# A minibinder at the strand edge and helical face of a ParA family protein

The target is a bacterial protein of the ParA family. Its binding site combines a β-strand edge with a neighbouring helical surface, largely hydrophobic in the middle and charged around the rim.

Target sequence: MAIVVGFISEKGGVGKTTACYHIAVALRRYHAKRVLVVDTDYQRGGITCRLRDDLLEDFRKGRLQGCTLFDQFQLLYSGQTPDMKVDLLDTSEQVKLLPADPRLAQVTVEKMPSSNNIRENNKRLLAHLSLIKECLVPLTDEYDYMLIDSHPELSELMRSVVYASDYCVCRASLPVVIPRPDRCGVRARWTA

Starting binder, 64 residues: MIFVKNYKKKYEKQYKELKKIVEKLEKEGVSDEKIQKLITDFLNSIVRIAFGKIYKKSAELLSQ

In silico complex, binder last:
């Protein structure tokens, strides 16, 4: 049963993707964990291009091969039933990758195939929330950790990332040097 | 980096309840715009609560 960790931020440029990358590699390299990285950062090539630098041009041109999260959202927003199938890539760091797709920028009620029927749009909003989690459920026994690198802006896509996650990680501000345990959850030690 | 445990089980329960409430309101003839506001308020709350937990934990650490 995989532990799902969502890396979120309200703003870009805060080192979220770098932290996700290093934690993924550390879990694989030093702790022998089976790791899936899910990249939802559609603007920069994000962690996808760090783990697979040969994909940078294909990412920029929208020529990534196989089924991505975008294909499932596209089915949803066209009124079809998503089949929850996604294609995973191998990486040189021996983590698995569900790569970023620049078309994810289109995943909103306003940009996908629109409906003048508000009731249909309401169904799409509800189904949107659980879609990433539903795509990951079939994979959960194959991995120890699933790390989701979110797009750094508040969006419908970020809501889906948070909903799918057991833990959220944010670099909004650094705590004092020696963190204390608290009653709300497990404190993590930082290595960034 | 601040790790917070998400309310995953609570959100799953609330999501299932929200879907049932939406179906009921549609059958009762409540406007789709009012139903949309209920849905979007829930969706927005998930991220707001996650960041709220992060900010609370950050503040507790600074007060030590």

Every structure and binding outcome described here is a computational prediction, not a measurement.

The binder consists of a short strand and two helices. Its strand pairs with target residues Asp166 to Cys170, and its first helix lies against target Leu126, Leu129 and Tyr163. Its second helix runs from target Ile118 and Asn122, past Arg159, to Ile8 and Glu10.

## The paired strand and the helical face

The first variant carries p.Ile2Val, p.Gln36Lys and p.Asn44Asp. Upon these substitutions, the complex is predicted to form less readily. Binder Asp44 turns a hydrogen bond with target Arg159 into a salt bridge, but Lys36 only grazes target Asn122, to which Gln36 was hydrogen-bonded. The pose shifts, and backbone pairing with target Cys170 passes from binder position 2 to Phe3. The starting design remains the best design so far.

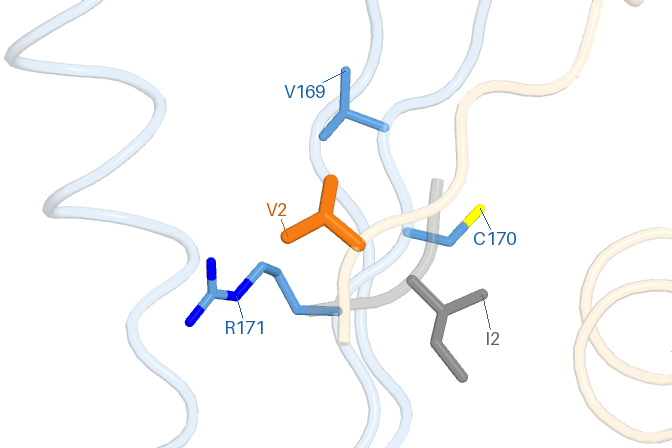
Binder p.Ile2Val near target Val169, Cys170 and Arg171, with the old binder laid onto the new pose, the old side chain gray, the new one orange and target residues blue. These views use one predicted model apiece and draw its polar contacts as dashes; the text goes by what most predictions agree on, which may be fewer bonds.

Within the binder, p.Val4Ala and p.Phe42Tyr together decrease predicted affinity. Binder Ala4 keeps the backbone hydrogen bond to target Cys168 but loses valine's side-chain contact there. Binder Tyr42 no longer rests on target Leu129 as phenylalanine did. Lost hydrophobic contact at either site could explain the decline.

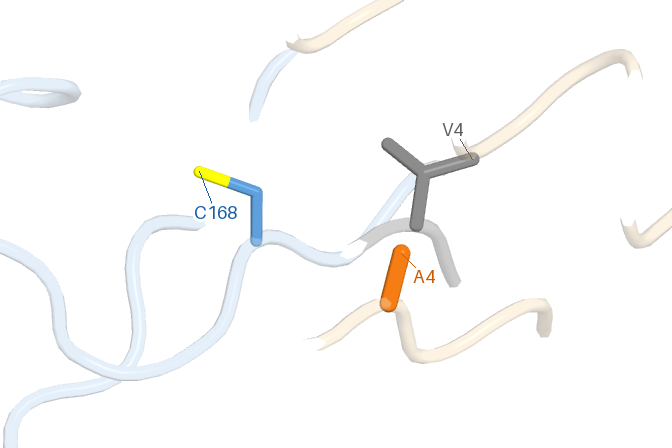
Binder p.Val4Ala beside target Cys168.

Following p.Ile46Met and p.Val47Ser, the binder is expected to bind more weakly. Binder Met46 still touches target Leu129 and exchanges Val162 for Arg159 and Tyr163. Binder Val47 sat against target Leu154, Met158 and Arg159, whereas serine finds no lasting partner. A small polar side chain probably leaves this greasy patch poorly covered.

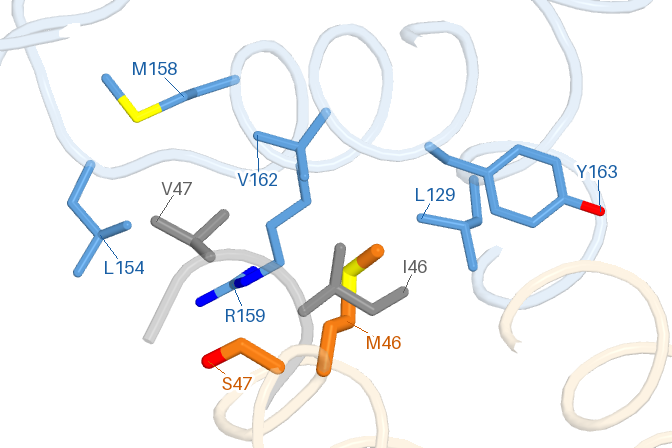
Binder p.Ile46Met and p.Val47Ser among target Leu129, Leu154, Met158, Arg159, Val162 and Tyr163.

With p.Phe3Ile, p.Val4Arg and p.Asn44Trp, the modelled binder grips the target less well. The pose moves, and binder position 3 meets target Tyr167 instead of Val169. Binder Arg4 retains only the backbone bond to target Cys168, while Trp44 gives up the hydrogen bond to target Arg159 and gains no stable contact for its bulk.

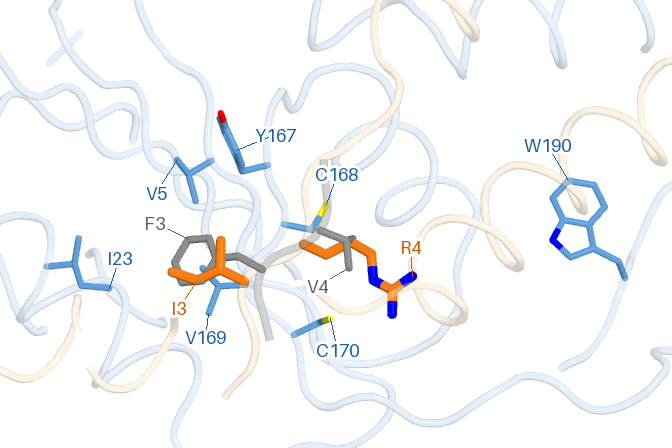
Binder p.Phe3Ile and p.Val4Arg along target Tyr167, Cys168, Val169 and Cys170.

Per the model, binding after p.Met1Ile, p.Tyr11Leu and p.Leu43Ser moves downward from the best design so far. Binder Met1 reached target Ala19, Val169, Cys170 and Arg171, but the shorter, branched isoleucine keeps only Val169. Binder Leu11 scarcely reaches target Tyr163, and Ser43 loses leucine's close fit against target Leu125 and Leu129. Hydrophobic contact thins at each site.

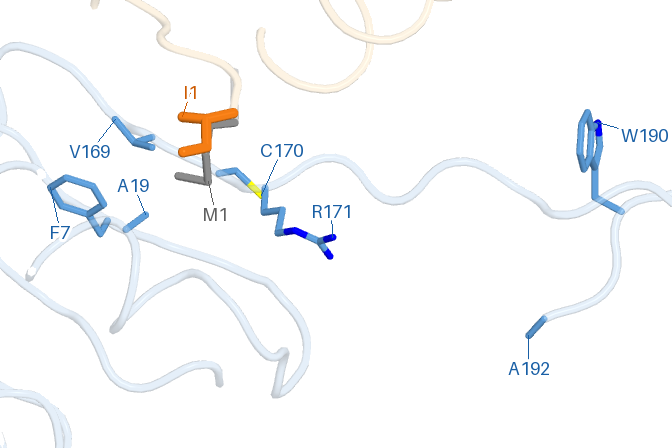
Binder p.Met1Ile near target Ala19, Val169, Cys170 and Arg171.

## The rim at target Arg119 and Asn122, and the binder's N-terminus

Upon p.Glu26His and p.Ile35Asn, the complex is predicted to form far less readily. No reliable bound arrangement emerges, so the new contacts are unknown. Binder Glu26 had formed a salt bridge with target Arg119. Binder Ile35 hardly met target Asn122, so asparagine may instead disturb the binder's own hydrophobic packing.

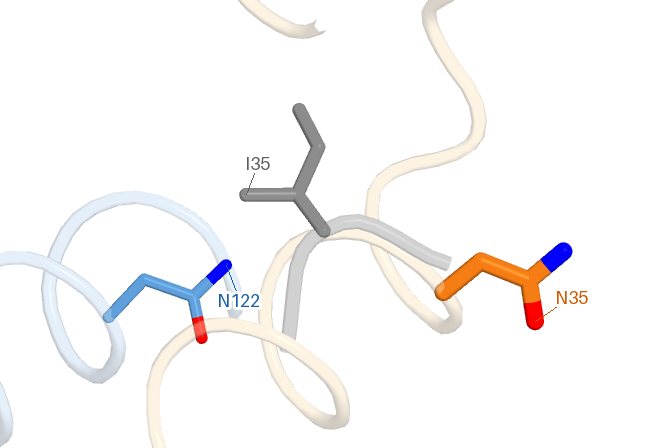
Binder p.Ile35Asn near target Asn122, with the variant laid onto the earlier design's pose.

Within the binder, p.Met1Glu and p.Phe3Trp greatly decrease computed affinity. Binder Glu1 merely brushes target Cys170 and Arg171, and Trp3 loses phenylalanine's snug contact with target Val169. Binder Val4 also loosens from target Cys168. A charge at a largely nonpolar site and a larger ring nearby plausibly spoil the strand's fit.

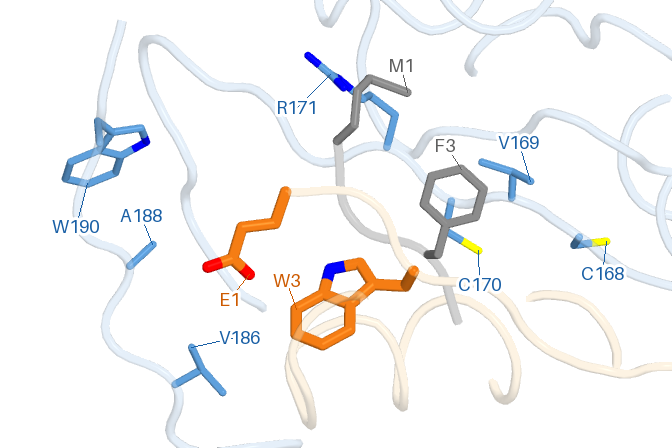
Binder p.Met1Glu and p.Phe3Trp beside target Cys168, Val169, Cys170 and Arg171.

Following p.Ile2Val, p.Gln36Arg and p.Asn44Asp, the binder is predicted to bind more strongly, and this variant becomes the best design so far. Binder Val2 keeps the backbone bond to target Cys170, and Asp44 forms a salt bridge with target Arg159. Binder Arg36 preserves the hydrogen bond to target Asn122 and extends onto Leu125. The gain comes despite loss of the salt bridge between binder Glu26 and target Arg119.

This variant differs from the first only at position 36, so arginine is favored over lysine in this setting. Its longer reach and broad guanidinium group may let it bond and pack at once.

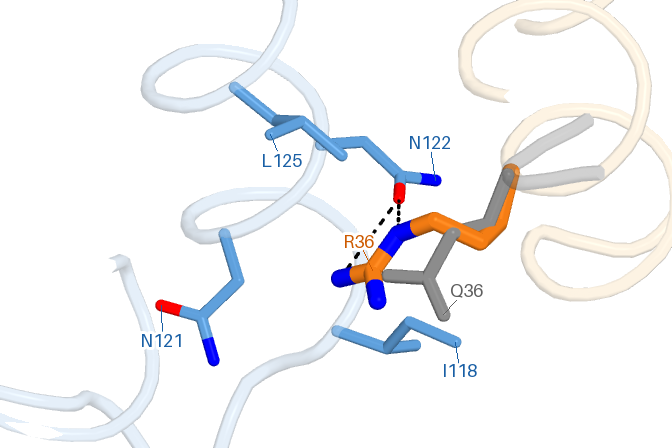
Binder p.Gln36Arg among target Ile118, Asn121, Asn122 and Leu125.

With p.Arg36Lys, p.Ile46Leu and p.Ile54Thr, the binder's predicted grip is far worse. Binder Lys36 again only skims target Asn122, and again the pose shifts and the strand pairing slips. Binder Leu46 meets target Leu129 instead of Val162, while Thr54 loses isoleucine's contacts with target Ile8 and Cys170. The repeated pattern implicates lysine, though the other substitutions may add to the loss.

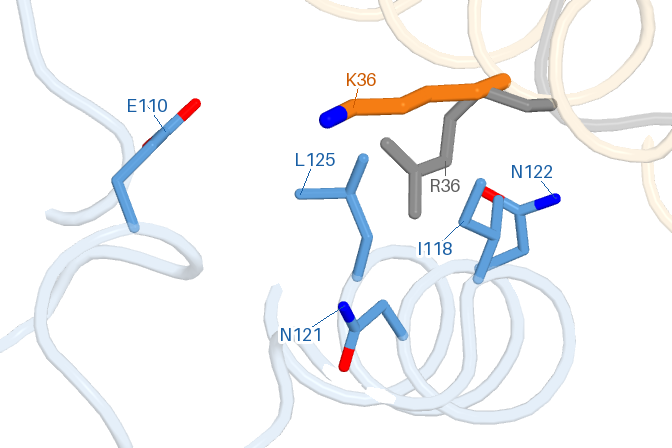
Binder p.Arg36Lys near target Ile118, Asn121, Asn122 and Leu125.

Per the model, binding after p.Met1Trp, p.Val4Tyr and p.Glu60Met moves sharply downward. Binder Trp1 keeps most of methionine's partners and adds target Gly15, Lys16 and Cys170. Binder Tyr4 engages target Cys168 as valine did, and position 60 has no stable target contact before or after. These contacts do not explain the drop.

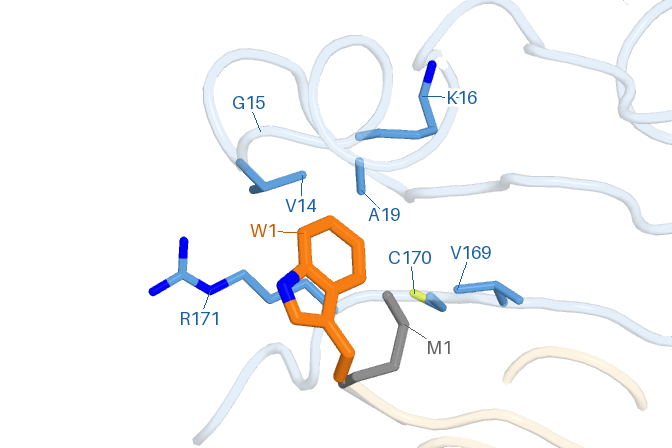
Binder p.Met1Trp among target Gly15, Lys16, Ala19, Val169, Cys170 and Arg171.

## The helical face and its margins

Upon p.Ile39Tyr, p.Tyr55Phe and p.Lys57Trp, the modelled complex forms much less readily, and the binder cannot be placed with confidence. Binder Ile39 fitted among target Asn122, Leu125 and Leu126, where tyrosine may be too bulky. Binder Phe55 lacks the hydroxyl suited to bonding with target Glu10, and Lys57 had no regular target partner. The individual effects cannot be separated.

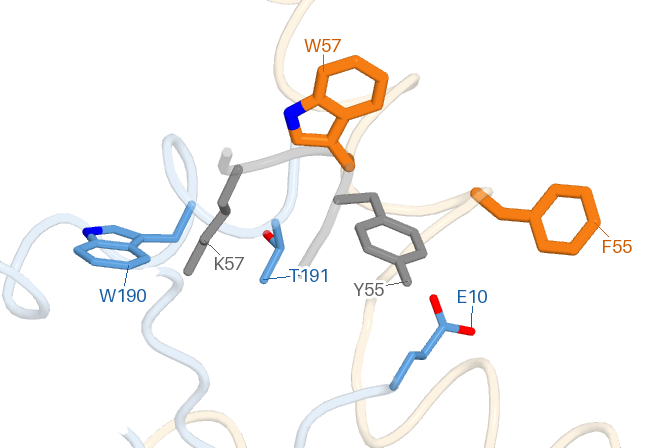
Binder p.Tyr55Phe and p.Lys57Trp with target Glu10, Trp190 and Thr191, the variant laid onto the earlier design's pose.

Within the binder, p.Tyr11Asn and p.Tyr15Phe increase predicted affinity, and both are carried forward. Binder Asn11 still touches target Tyr163. Binder Phe15 gives up hydrogen bonds to target Ser130 and the Leu126 backbone but stays against Leu126, Leu129 and Tyr163, suggesting that the ring matters more than the hydroxyl. Nearby, binder Lys8 gains a hydrogen bond to the backbone of target Ala164 and no longer lies close to the like-charged target Lys133, which may also help.

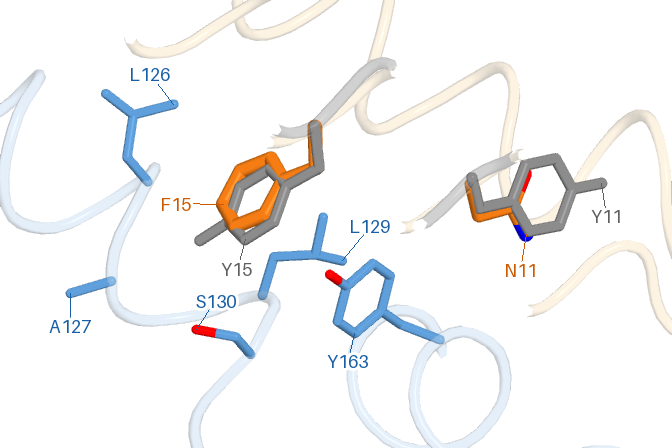
Binder p.Tyr11Asn and p.Tyr15Phe near target Leu126, Leu129, Ser130 and Tyr163.

Following p.Met1Gln and p.Ile35His, the binder is expected to bind far more weakly, with no dependable pose. Binder Met1 had nestled against target Ala19 and Val169 to Arg171, while Ile35 only grazed target Asn122. Both positions become more polar. As with asparagine at position 35, damage to the binder's own fold is possible but not established.

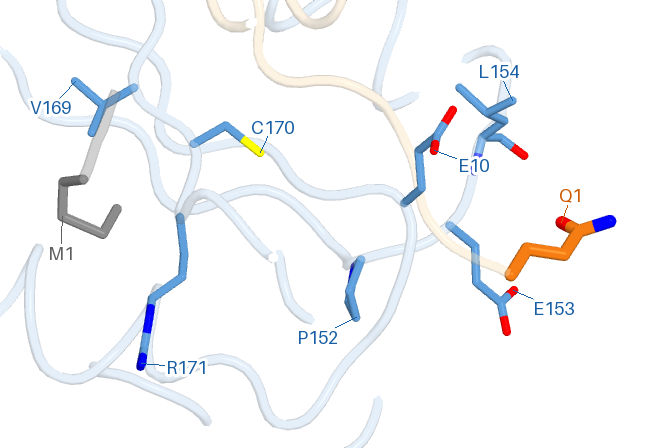
Binder p.Met1Gln near target Val169, Cys170 and Arg171, with the variant laid onto the earlier design's pose.

With p.Glu12Phe and p.Ala50Phe, the binder is computed to grip the target much less well. Binder Phe12 cannot keep glutamate's salt bridge to target Lys133, and binder Lys8 returns close to that positive charge. Binder Phe50 reaches target Ile8, Cys168 and Cys170, but Val4 loses its side-chain contact with target Cys168. The added ring may crowd the strand.

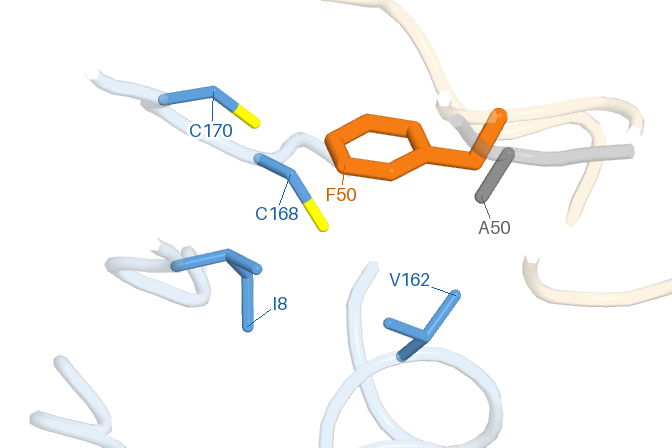
Binder p.Ala50Phe among target Ile8, Val162, Cys168 and Cys170.

## Around target Arg159

Per the model, binding after p.Glu12Asp and p.Leu43Phe moves downward. Binder Asp12 retains the salt bridge to target Lys133 and hydrogen-bonds to Tyr163. Binder Phe43 keeps target Leu125 and Leu129 and adds Arg159. These contacts offer no clear cause, although binder Lys8 again loses its bond to target Ala164 and approaches Lys133.

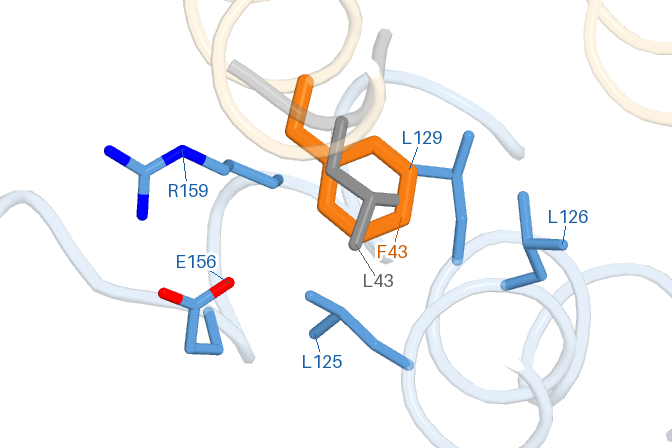
Binder p.Leu43Phe near target Leu125, Leu129 and Arg159.

Upon p.Asp44Pro and p.Leu62Tyr, the complex is predicted to form far less readily, and its geometry is uncertain. Proline at binder position 44 removes the charge that paired with target Arg159 and, lacking a backbone NH, probably disrupts the second helix. Binder Leu62 had rested on target Leu174, and what tyrosine does there is unknown.

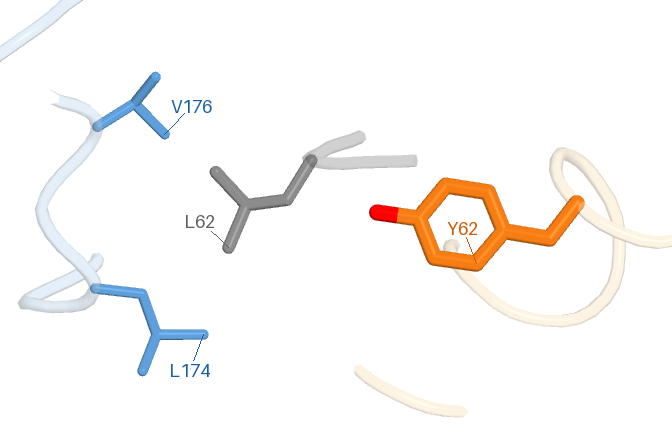
Binder p.Leu62Tyr near target Leu174 and Val176, with the variant laid onto the earlier design's pose.

Within the binder, p.Leu43Met and p.Ile46Val increase computed affinity, and both are kept. Binder Met43 holds target Leu125 and Leu129 and also reaches Arg159. Phenylalanine had the same partners, so methionine's flexibility may give an easier fit, although the accompanying substitutions differ. The smaller binder Val46 retains target Val162 and Tyr163. Binder Val47 now meets target Val162 as well, and binder Tyr55 gains target Leu174 and Pro175.

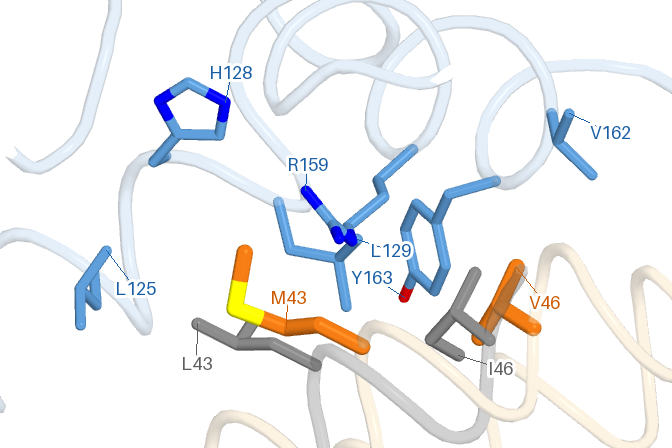
Binder p.Leu43Met and p.Ile46Val among target Leu125, Leu129, Arg159, Val162 and Tyr163.

## The whole interface

This last variant is the best overall, combining p.Ile2Val, p.Tyr11Asn, p.Tyr15Phe, p.Gln36Arg, p.Leu43Met, p.Asn44Asp and p.Ile46Val. It is predicted to bind far better than the starting design, with a confidently modelled interface.

Final binder: MVFVKNYKKKNEKQFKELKKIVEKLEKEGVSDEKIRKLITDFMDSVVRIAFGKIYKKSAELLSQ

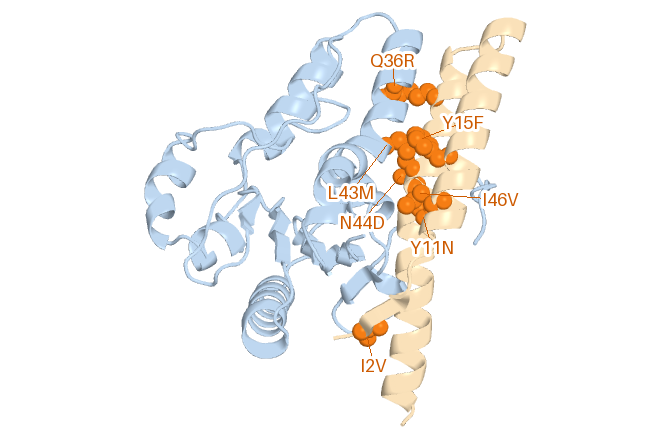
The final complex, with the target pale blue, the binder pale orange and side chains that differ from the start shown as orange spheres.

The predictions favor a binder strand that pairs with target Cys168 and Cys170 and presents Met1, Phe3 and a compact Val4. On the helical face they favor hydrophobic side chains that fit without excess bulk: binder Phe15, Ile39, Phe42 and a flexible Met43 over target Leu125, Leu126 and Leu129, binder Val46 and Val47 around target Val162, and binder Ile54 against target Ile8.

At the rim, the favored binder residues are Arg36 against target Asn122 and Leu125, acidic Glu12 and Asp44 opposite target Lys133 and Arg159, Lys8 by target Asp166, and Tyr55 bonded to target Glu10.

The clearest thing to avoid is lysine in place of binder Arg36. Other cautions come from combined substitutions and are less certain. The predictions disfavor replacing binder Met1, putting polar residues at positions 35, 43, 47 or 54, adding large rings along the strand or at positions 39 and 50, and placing proline in the second helix.